# Tuning a minibinder against a GreA/GreB elongation factor

The target is a GreA/GreB family transcription elongation factor from Actinomycetes, possibly a single domain of it: MSDQKDTVWMTAATLASLEAELEELGRRADADADRLREIELRDLIRRAEVGAKPDDGLVEPGMTVTVRFTRDGSEETFLLGSRELVKQGGQVDLDVYSPSSPLGAAITGRSVGETVSFAAPNGSTLEVAVVSAVPFG

The starting binder is a helical protein of 81 residues: SPEAYRGTREMRELYGEMRKLFRVLTEEEREQLLTPEGEEKLLEWFAAPQLPAVAGDSRFQADFQLLYEEMKALEERKRRQ

A model of the two together, with the target as the first chain:
Amino acid sequence: MSDQKDTVWMTAATLASLEAELEELGRRADADADRLREIELRDLIRRAEVGAKPDDGLVEPGMTVTVRFTRDGSEETFLLGSRELVKQGGQVDLDVYSPSSPLGAAITGRSVGETVSFAAPNGSTLEVAVVSAVPFG
Amino acid sequence: SPEAYRGTREMRELYGEMRKLFRVLTEEEREQLLTPEGEEKLLEWFAAPQLPAVAGDSRFQADFQLLYEEMKALEERKRRQ
């Protein structure tokens, strides 16, 4: 039950980067800021989940999601994930939306075909349909 | 102009997201966001939930303010016809 809250999806490139940073900090002098960062890195690496998510149409971190705004029919495609944890090694990077953003939170846990609403910055209601959700990778 | 902005990669992406948001808003909703209170709401909408470790960074806040001022200027030019 709590296992899903304990893991943090990230790209393999990000995990490699975190591991390299941790190794570099281990060679430095004992500054307090470095020690706090080391603790953070050890926790992130311990919780890391890498690899493609199931191709089941469920919106979750690690999915490339396309949504359609009901108001004007426009579509947006992005990687759902924390920007700090989704380094991409390709020539072209996807836009990244956080699961904690209003749009990200509204669609997380939904499936392709669902329509959801969330608050715009001014408090008005925006609505999107989940058009596709496919594993990143 | 927006094309002249030289922020980080994150700021360029954020600017694009803000422009896409403004396209789906009504004119009245855009007017509400082109106020000092609206600037704070936009900051909370786009920056803090996505990048909480950076939202308090003075460089990020300064860059966001420049981005917001460019959006405000663009929208005000549109309204003057």

The site spans several strands and loops of the target. The binder's first helix runs from target R83 past Y97 to F69 and R71, while its second and third helices meet the stretch from target F118 to S124. The loop after helix 3 lies by target S98 to S101.

All structures here are models, and every effect on binding comes from a calculation, not a measurement. Each mutant is built on the reference, the best design so far, and its mutations are kept only if it replaces that reference.

## The P121 turn and the arginines to either side

L25→H changes a binder loop residue that only grazes target R71, A120, N122 and L126. Predicted binding is sharply reduced. The mutant has no reliable placement on the target, which such light contacts hardly explain. Perhaps the leucine helps hold the binder's first two helices together, a job that a more polar ring would do poorly.

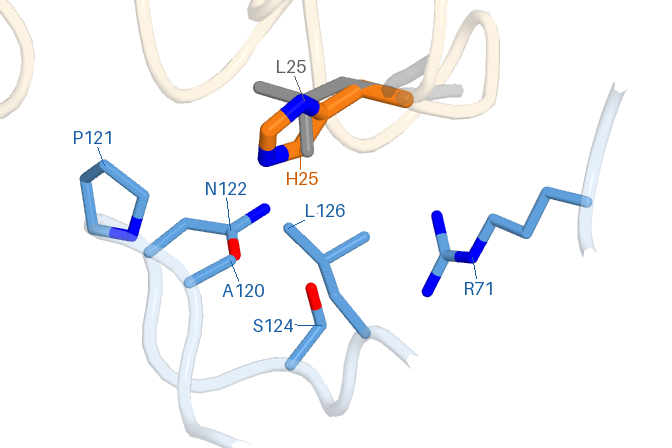
L25→H near target R71, A120, P121, N122, S124 and L126, with the old side chain gray, the new one orange and target residues blue. Throughout, dashed lines are the polar contacts of just the one model drawn; the text counts only contacts that most of the models share.

L42→K replaces a leucine in helix 3 that rests against target P121. This mutant comes out far behind in the prediction, and its position on the target is uncertain. A proline ring offers a nonpolar surface with nothing to balance a charge, so lysine probably pays for shedding water and gets little back.

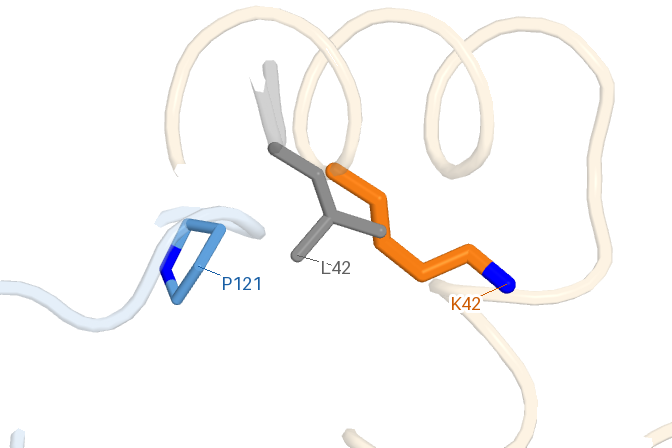
L42→K beside target P121, with the mutant laid onto the earlier design's pose.

E13→D + E17→P + E29→F alters three binder glutamates. E13 and E17 form salt bridges with target R83, and E17 also touches Y97. E29 pairs with target R71, contacts N122 and hydrogen-bonds to S124. The combination is predicted to destabilize the complex severely, leaving no dependable model of it. Proline may disrupt helix 1, and phenylalanine cannot pair with an arginine's charge as glutamate does, but the effects cannot be separated.

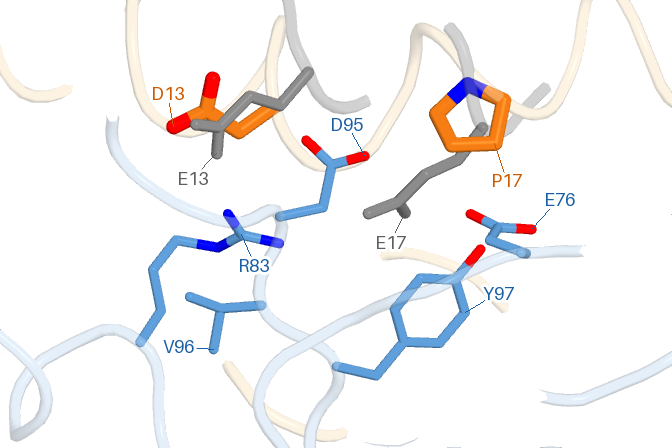
E13→D and E17→P near target R83, D95 and Y97, with the mutant laid onto the earlier design's pose.

L33→E puts an acid in helix 2, where the leucine lies against target P121 and N122. Predicted binding is greatly reduced, and no convincing binding mode emerges. As at binder position 42, the likely trouble is a charge pressed against the proline ring.

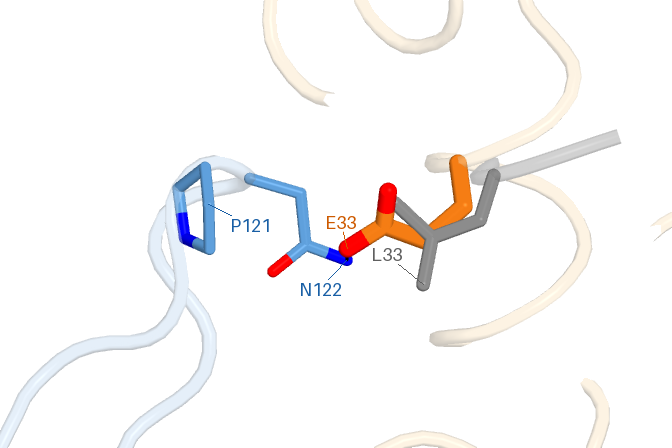
L33→E beside target P121 and N122.

L25→K + L51→M + A53→R combines three lightly engaged binder positions. L25 brushes the area around target N122, L51 just reaches R83 and E84, and A53 has no consistent contact. The prediction puts this mutant far behind, with an unresolved binding position. Losing L25 is a plausible cause given the histidine result, though the other mutations may contribute.

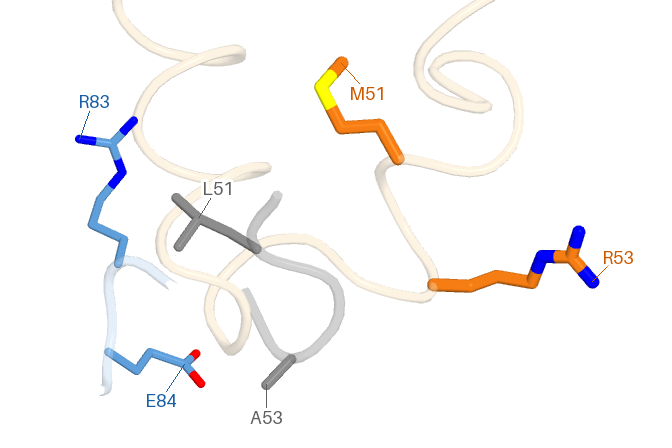
A53→R and L51→M near target R83 and E84, with the mutant laid onto the earlier design's pose.

E29→T shortens and neutralizes the binder residue that links target R71, N122 and S124. Predicted binding is reduced. Threonine still touches N122, but the salt bridge and hydrogen bond are gone. Binder T26 now leans on target R71, while binder E10 and L33 lose contact with target R83 and N122, respectively. Glutamate's reach and charge both seem useful here.

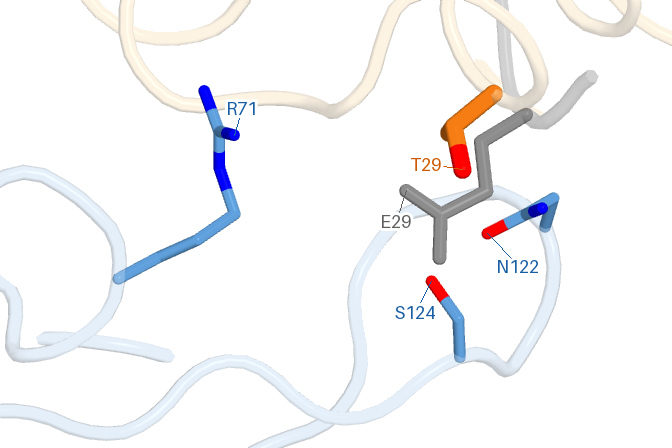
E29→T beside target R71, N122 and S124.

## Helix 3 and the length of helix 1

W45→Y exchanges one aromatic for another in helix 3, where the tryptophan covers target P102 and F118 through P121. This mutation is predicted to stabilize the complex, and the mutant becomes the reference. Tyrosine gives up the F118 contact, keeps the rest and adds a hydrogen bond to the backbone of target A119. Binder L21 also reaches target L126. The gain probably comes from a ring that still covers the prolines while placing a hydroxyl by a backbone partner.

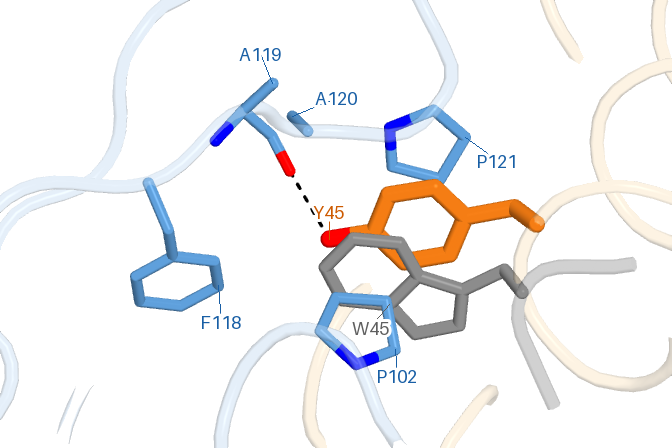
W45→Y among target P102, F118, A119, A120 and P121.

P2→K + L14→Y + V24→Y changes the binder's N-terminal region and first helix. P2 makes no steady contact, L14 skims target R83, and V24 sits on target F69 with a backbone hydrogen bond to R71. The mutant comes out behind in the prediction. Yet Y14 reaches target S101 and P102, and Y24 adds a contact with D72 and a hydrogen bond to S74. Binder K20, meanwhile, loses its salt bridge to target E76. The larger rings may unsettle the helix's fit, but no single mutation can be blamed.

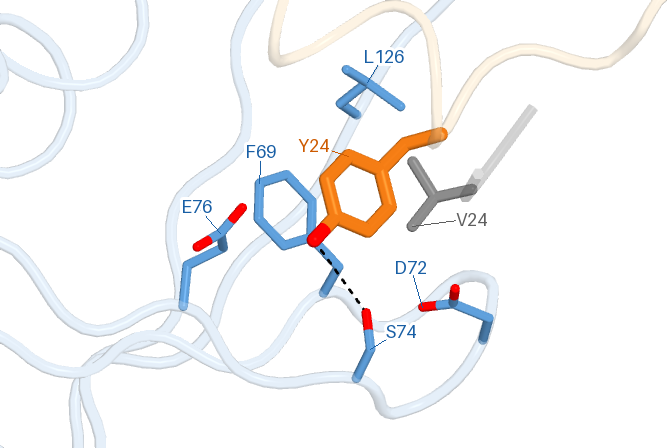
V24→Y near target F69, D72, S74, E76 and L126.

S1→R + K20→F + L25→S involves the binder's free N-terminal residue, the lysine that pairs with target E76 and D95, and the loop leucine near target N122. Predicted binding is drastically reduced, and the mutant cannot be placed with confidence. Removing the lysine's charge could matter. However, L25 has now been replaced by histidine, lysine and serine in mutants with similarly large losses, so it is again a suspect.

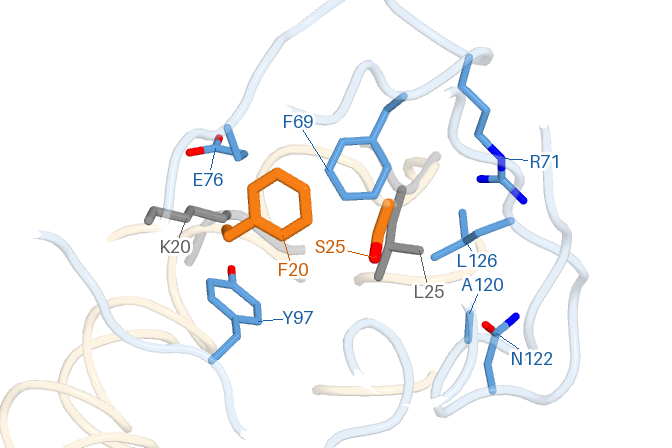
K20→F and L25→S near target F69, R71, E76 and N122, with the mutant laid onto the earlier design's pose.

## Side chains facing target P121 and Y97

L33→S puts a small polar residue in place of the binder leucine on target P121 and N122. The change is predicted to destabilize the complex, though less severely than glutamate did on the starting design. Serine makes no lasting contact with the target. It likely leaves the proline partly uncovered, without the added cost of a buried charge.

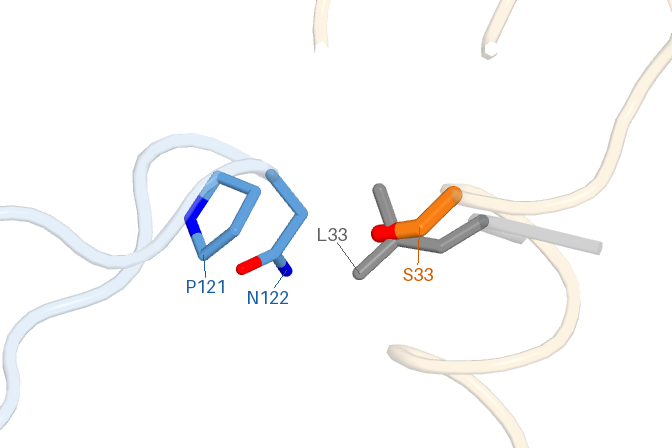
L33→S beside target P121 and N122.

E17→F replaces the binder glutamate that bridges to target R83 and touches Y97. Predicted binding is essentially unchanged, so the reference stays. Phenylalanine lies against target Y97 and L103, and binder E13 gains a hydrogen bond to the backbone of target V96. Against that, the R83 bridge from position 17 is lost, as is the one from binder K20 to target D95. New nonpolar contact seems roughly to offset the missing charge pairs.

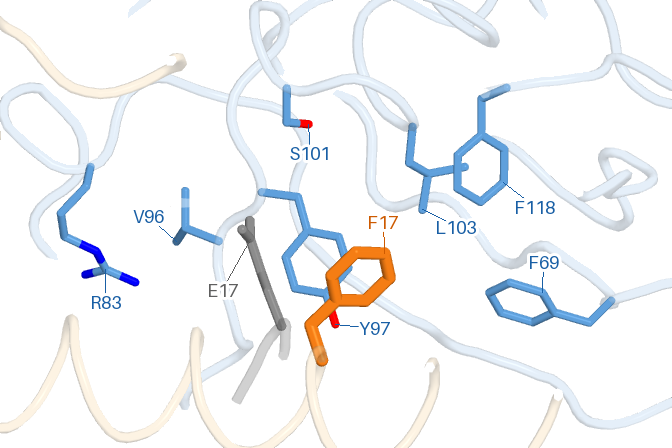
E17→F near target R83, Y97, L103 and F118.

Y45→F removes only the hydroxyl from the binder tyrosine, which covers target P102 and A119 through P121 and hydrogen-bonds to the A119 backbone. The prediction places this mutant behind the reference. The ring still meets P102, A120 and P121, but it no longer engages A119, and binder L21 loses target L126. This close comparison supports the idea that the hydroxyl gives tyrosine its edge over both phenylalanine and tryptophan.

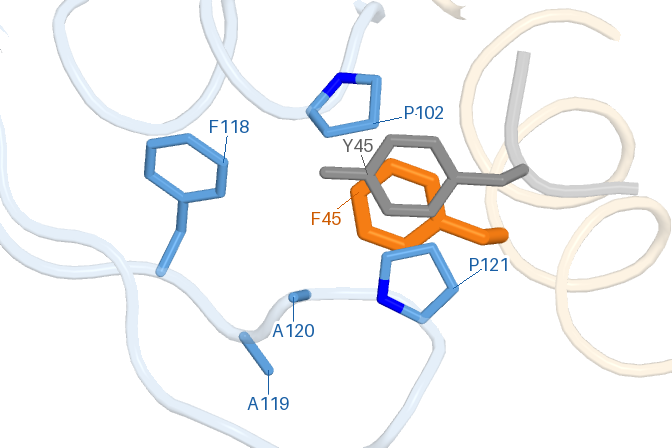
Y45→F among target P102, F118, A119, A120 and P121.

L33→V trims the binder leucine on target P121 and N122 to a smaller nonpolar side chain. It comes out about level in the prediction, and leucine is retained. Valine keeps both contacts, while binder L21 picks up target F69 and F118. Taken with glutamate and serine, this suggests that position 33 needs a nonpolar group able to reach the proline, with some freedom in size.

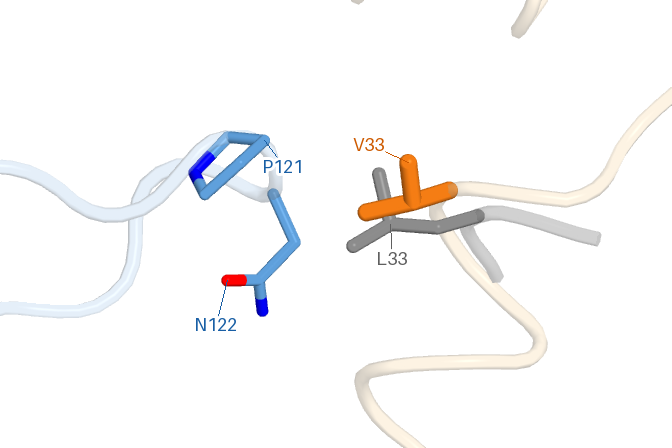
L33→V beside target P121 and N122.

K41→W introduces a large ring in helix 3, where the lysine only just reaches target P121. Predicted binding is reduced. The tryptophan contacts target A120 and P121 and hydrogen-bonds to the A119 backbone, but the whole binder shifts. Binder L21 loses target L126, and binder L33 loses target N122. Making room for the ring apparently costs more than its own contacts return.

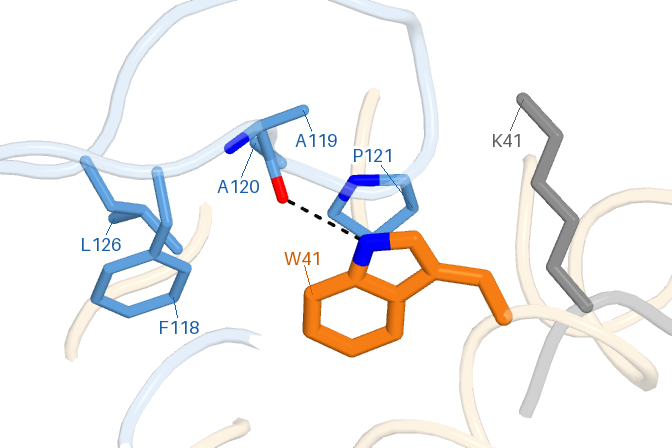
K41→W near target F118, A119, A120, P121 and L126, with the old binder laid onto the new pose.

## Helix 1 beside target R83 and V96

E17→M offers a flexible, uncharged side chain in place of the binder glutamate touching target R83 and Y97. Predicted binding is improved, making this the new reference. Methionine keeps the Y97 contact without the salt bridge. Elsewhere, binder P49 gains a backbone hydrogen bond to target S98, and binder Q50 engages target V96 and Y97. A nonpolar residue seems to suit this spot, and methionine may adapt to it more easily than the rigid phenylalanine, which only broke even.

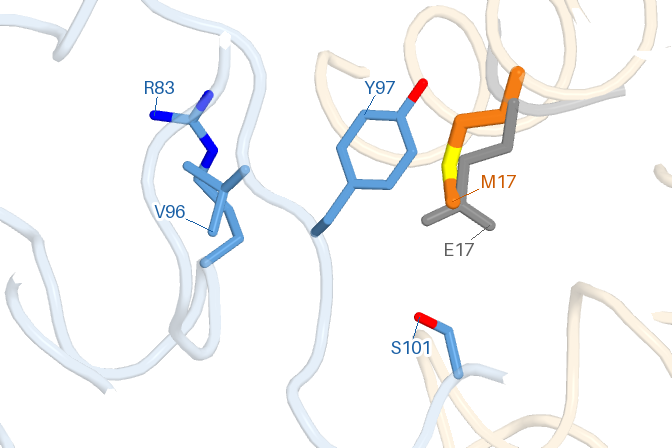
E17→M near target R83, V96, Y97 and S101.

E13→D shortens a binder acid that pairs with target R83, hydrogen-bonds to the V96 backbone and sits near the like-charged D95. The prediction shows no real difference, and the mutation is not kept. Aspartate preserves all of these interactions and also presses against target D95 and V96. Either acid appears to serve, which suggests that the earlier loss with E13→D + E17→P + E29→F owed more to the other two mutations.

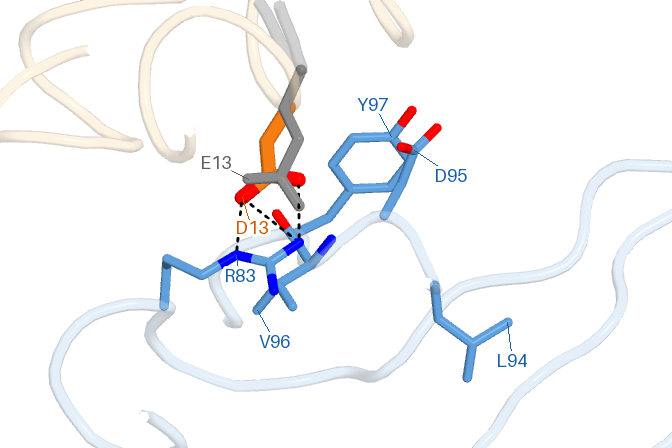
E13→D near target R83, L94, D95, V96 and Y97.

E13→D + L51→P + D63→Q pairs that same change beside target R83 with two others. Binder L51 is a loop residue that grazes target E84, and D63, in helix 5, has no regular target contact. The mutant comes out ahead in the prediction, and all three mutations enter the reference.

D13 keeps the salt bridge and backbone hydrogen bond, while neither P51 nor Q63 steadily touches the target. Binder L21 gains target F118, but the contacts that P49 and Q50 acquired with M17 disappear. These changes do not clearly explain the gain. Since E13→D alone was neutral, a stiffer loop or the removal of a negative charge may help, separately or in combination.

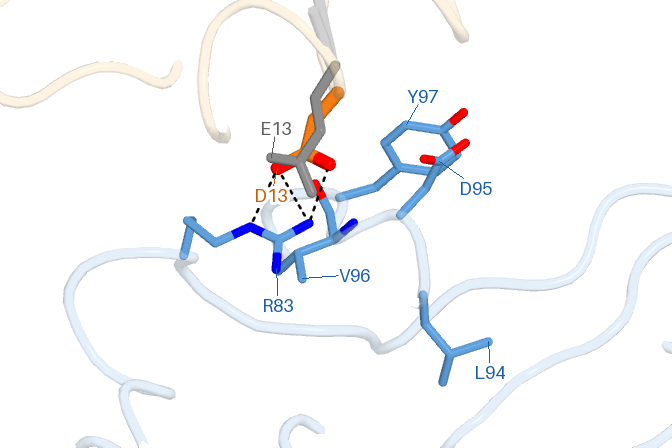
E13→D near target R83, L94, D95, V96 and Y97.

G16→A adds a methyl group to helix 1, at a binder glycine in faint contact with target Y97. Predicted binding is about the same, so glycine stays. Alanine only brushes target D95 and Y97. It generally favors a helix more than glycine does, but any such benefit does not show here.

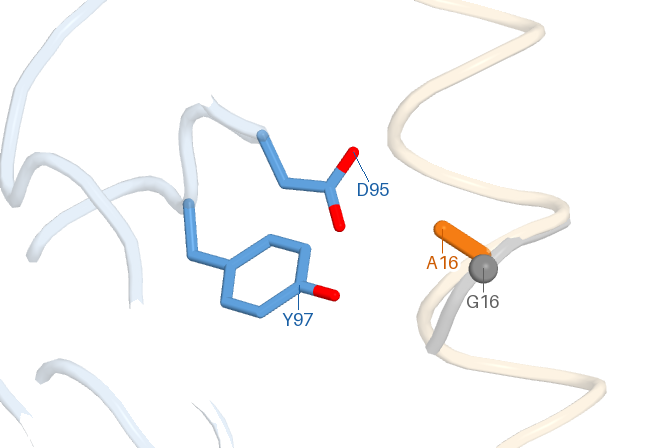
G16→A beside target D95 and Y97.

## The interface as a whole

The best design carries E13→D + E17→M + W45→Y + L51→P + D63→Q. It comes out far ahead of the starting binder in the prediction, with a confidently modelled interface.

Its sequence is: SPEAYRGTREMRDLYGMMRKLFRVLTEEEREQLLTPEGEEKLLEYFAAPQPPAVAGDSRFQAQFQLLYEEMKALEERKRRQ

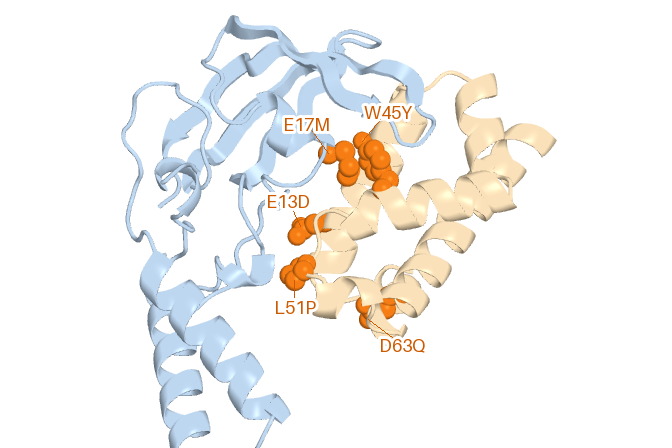
The whole final complex, with the target pale blue, the binder pale orange and side chains that differ from the start as orange spheres.

The predictions favor a nonpolar collar around target P121, formed by binder L21, L33, L42 and Y45. Position 33 accepts leucine or valine. Position 45 does best with tyrosine, whose ring covers target P102 and P121 while its hydroxyl can reach the A119 backbone. Binder L25 is worth keeping despite its slight contact, and V24 supplies a compact fit against target F69 and L126.

On the flanks, the predictions favor acids facing the target's arginines: glutamate at binder position 29 for R71, and aspartate or glutamate at position 13 for R83. Between them, position 17 does best with methionine against target Y97. P51 and Q63 belong to the favored design, although their individual value is unknown.

The models argue against charges at binder positions 33 and 42, polar replacements for L25, a short neutral residue at 29, and a ring at 41 bulky enough to move the binder. Extra contacts do not ensure better predicted binding if the existing fit has to give way to make them.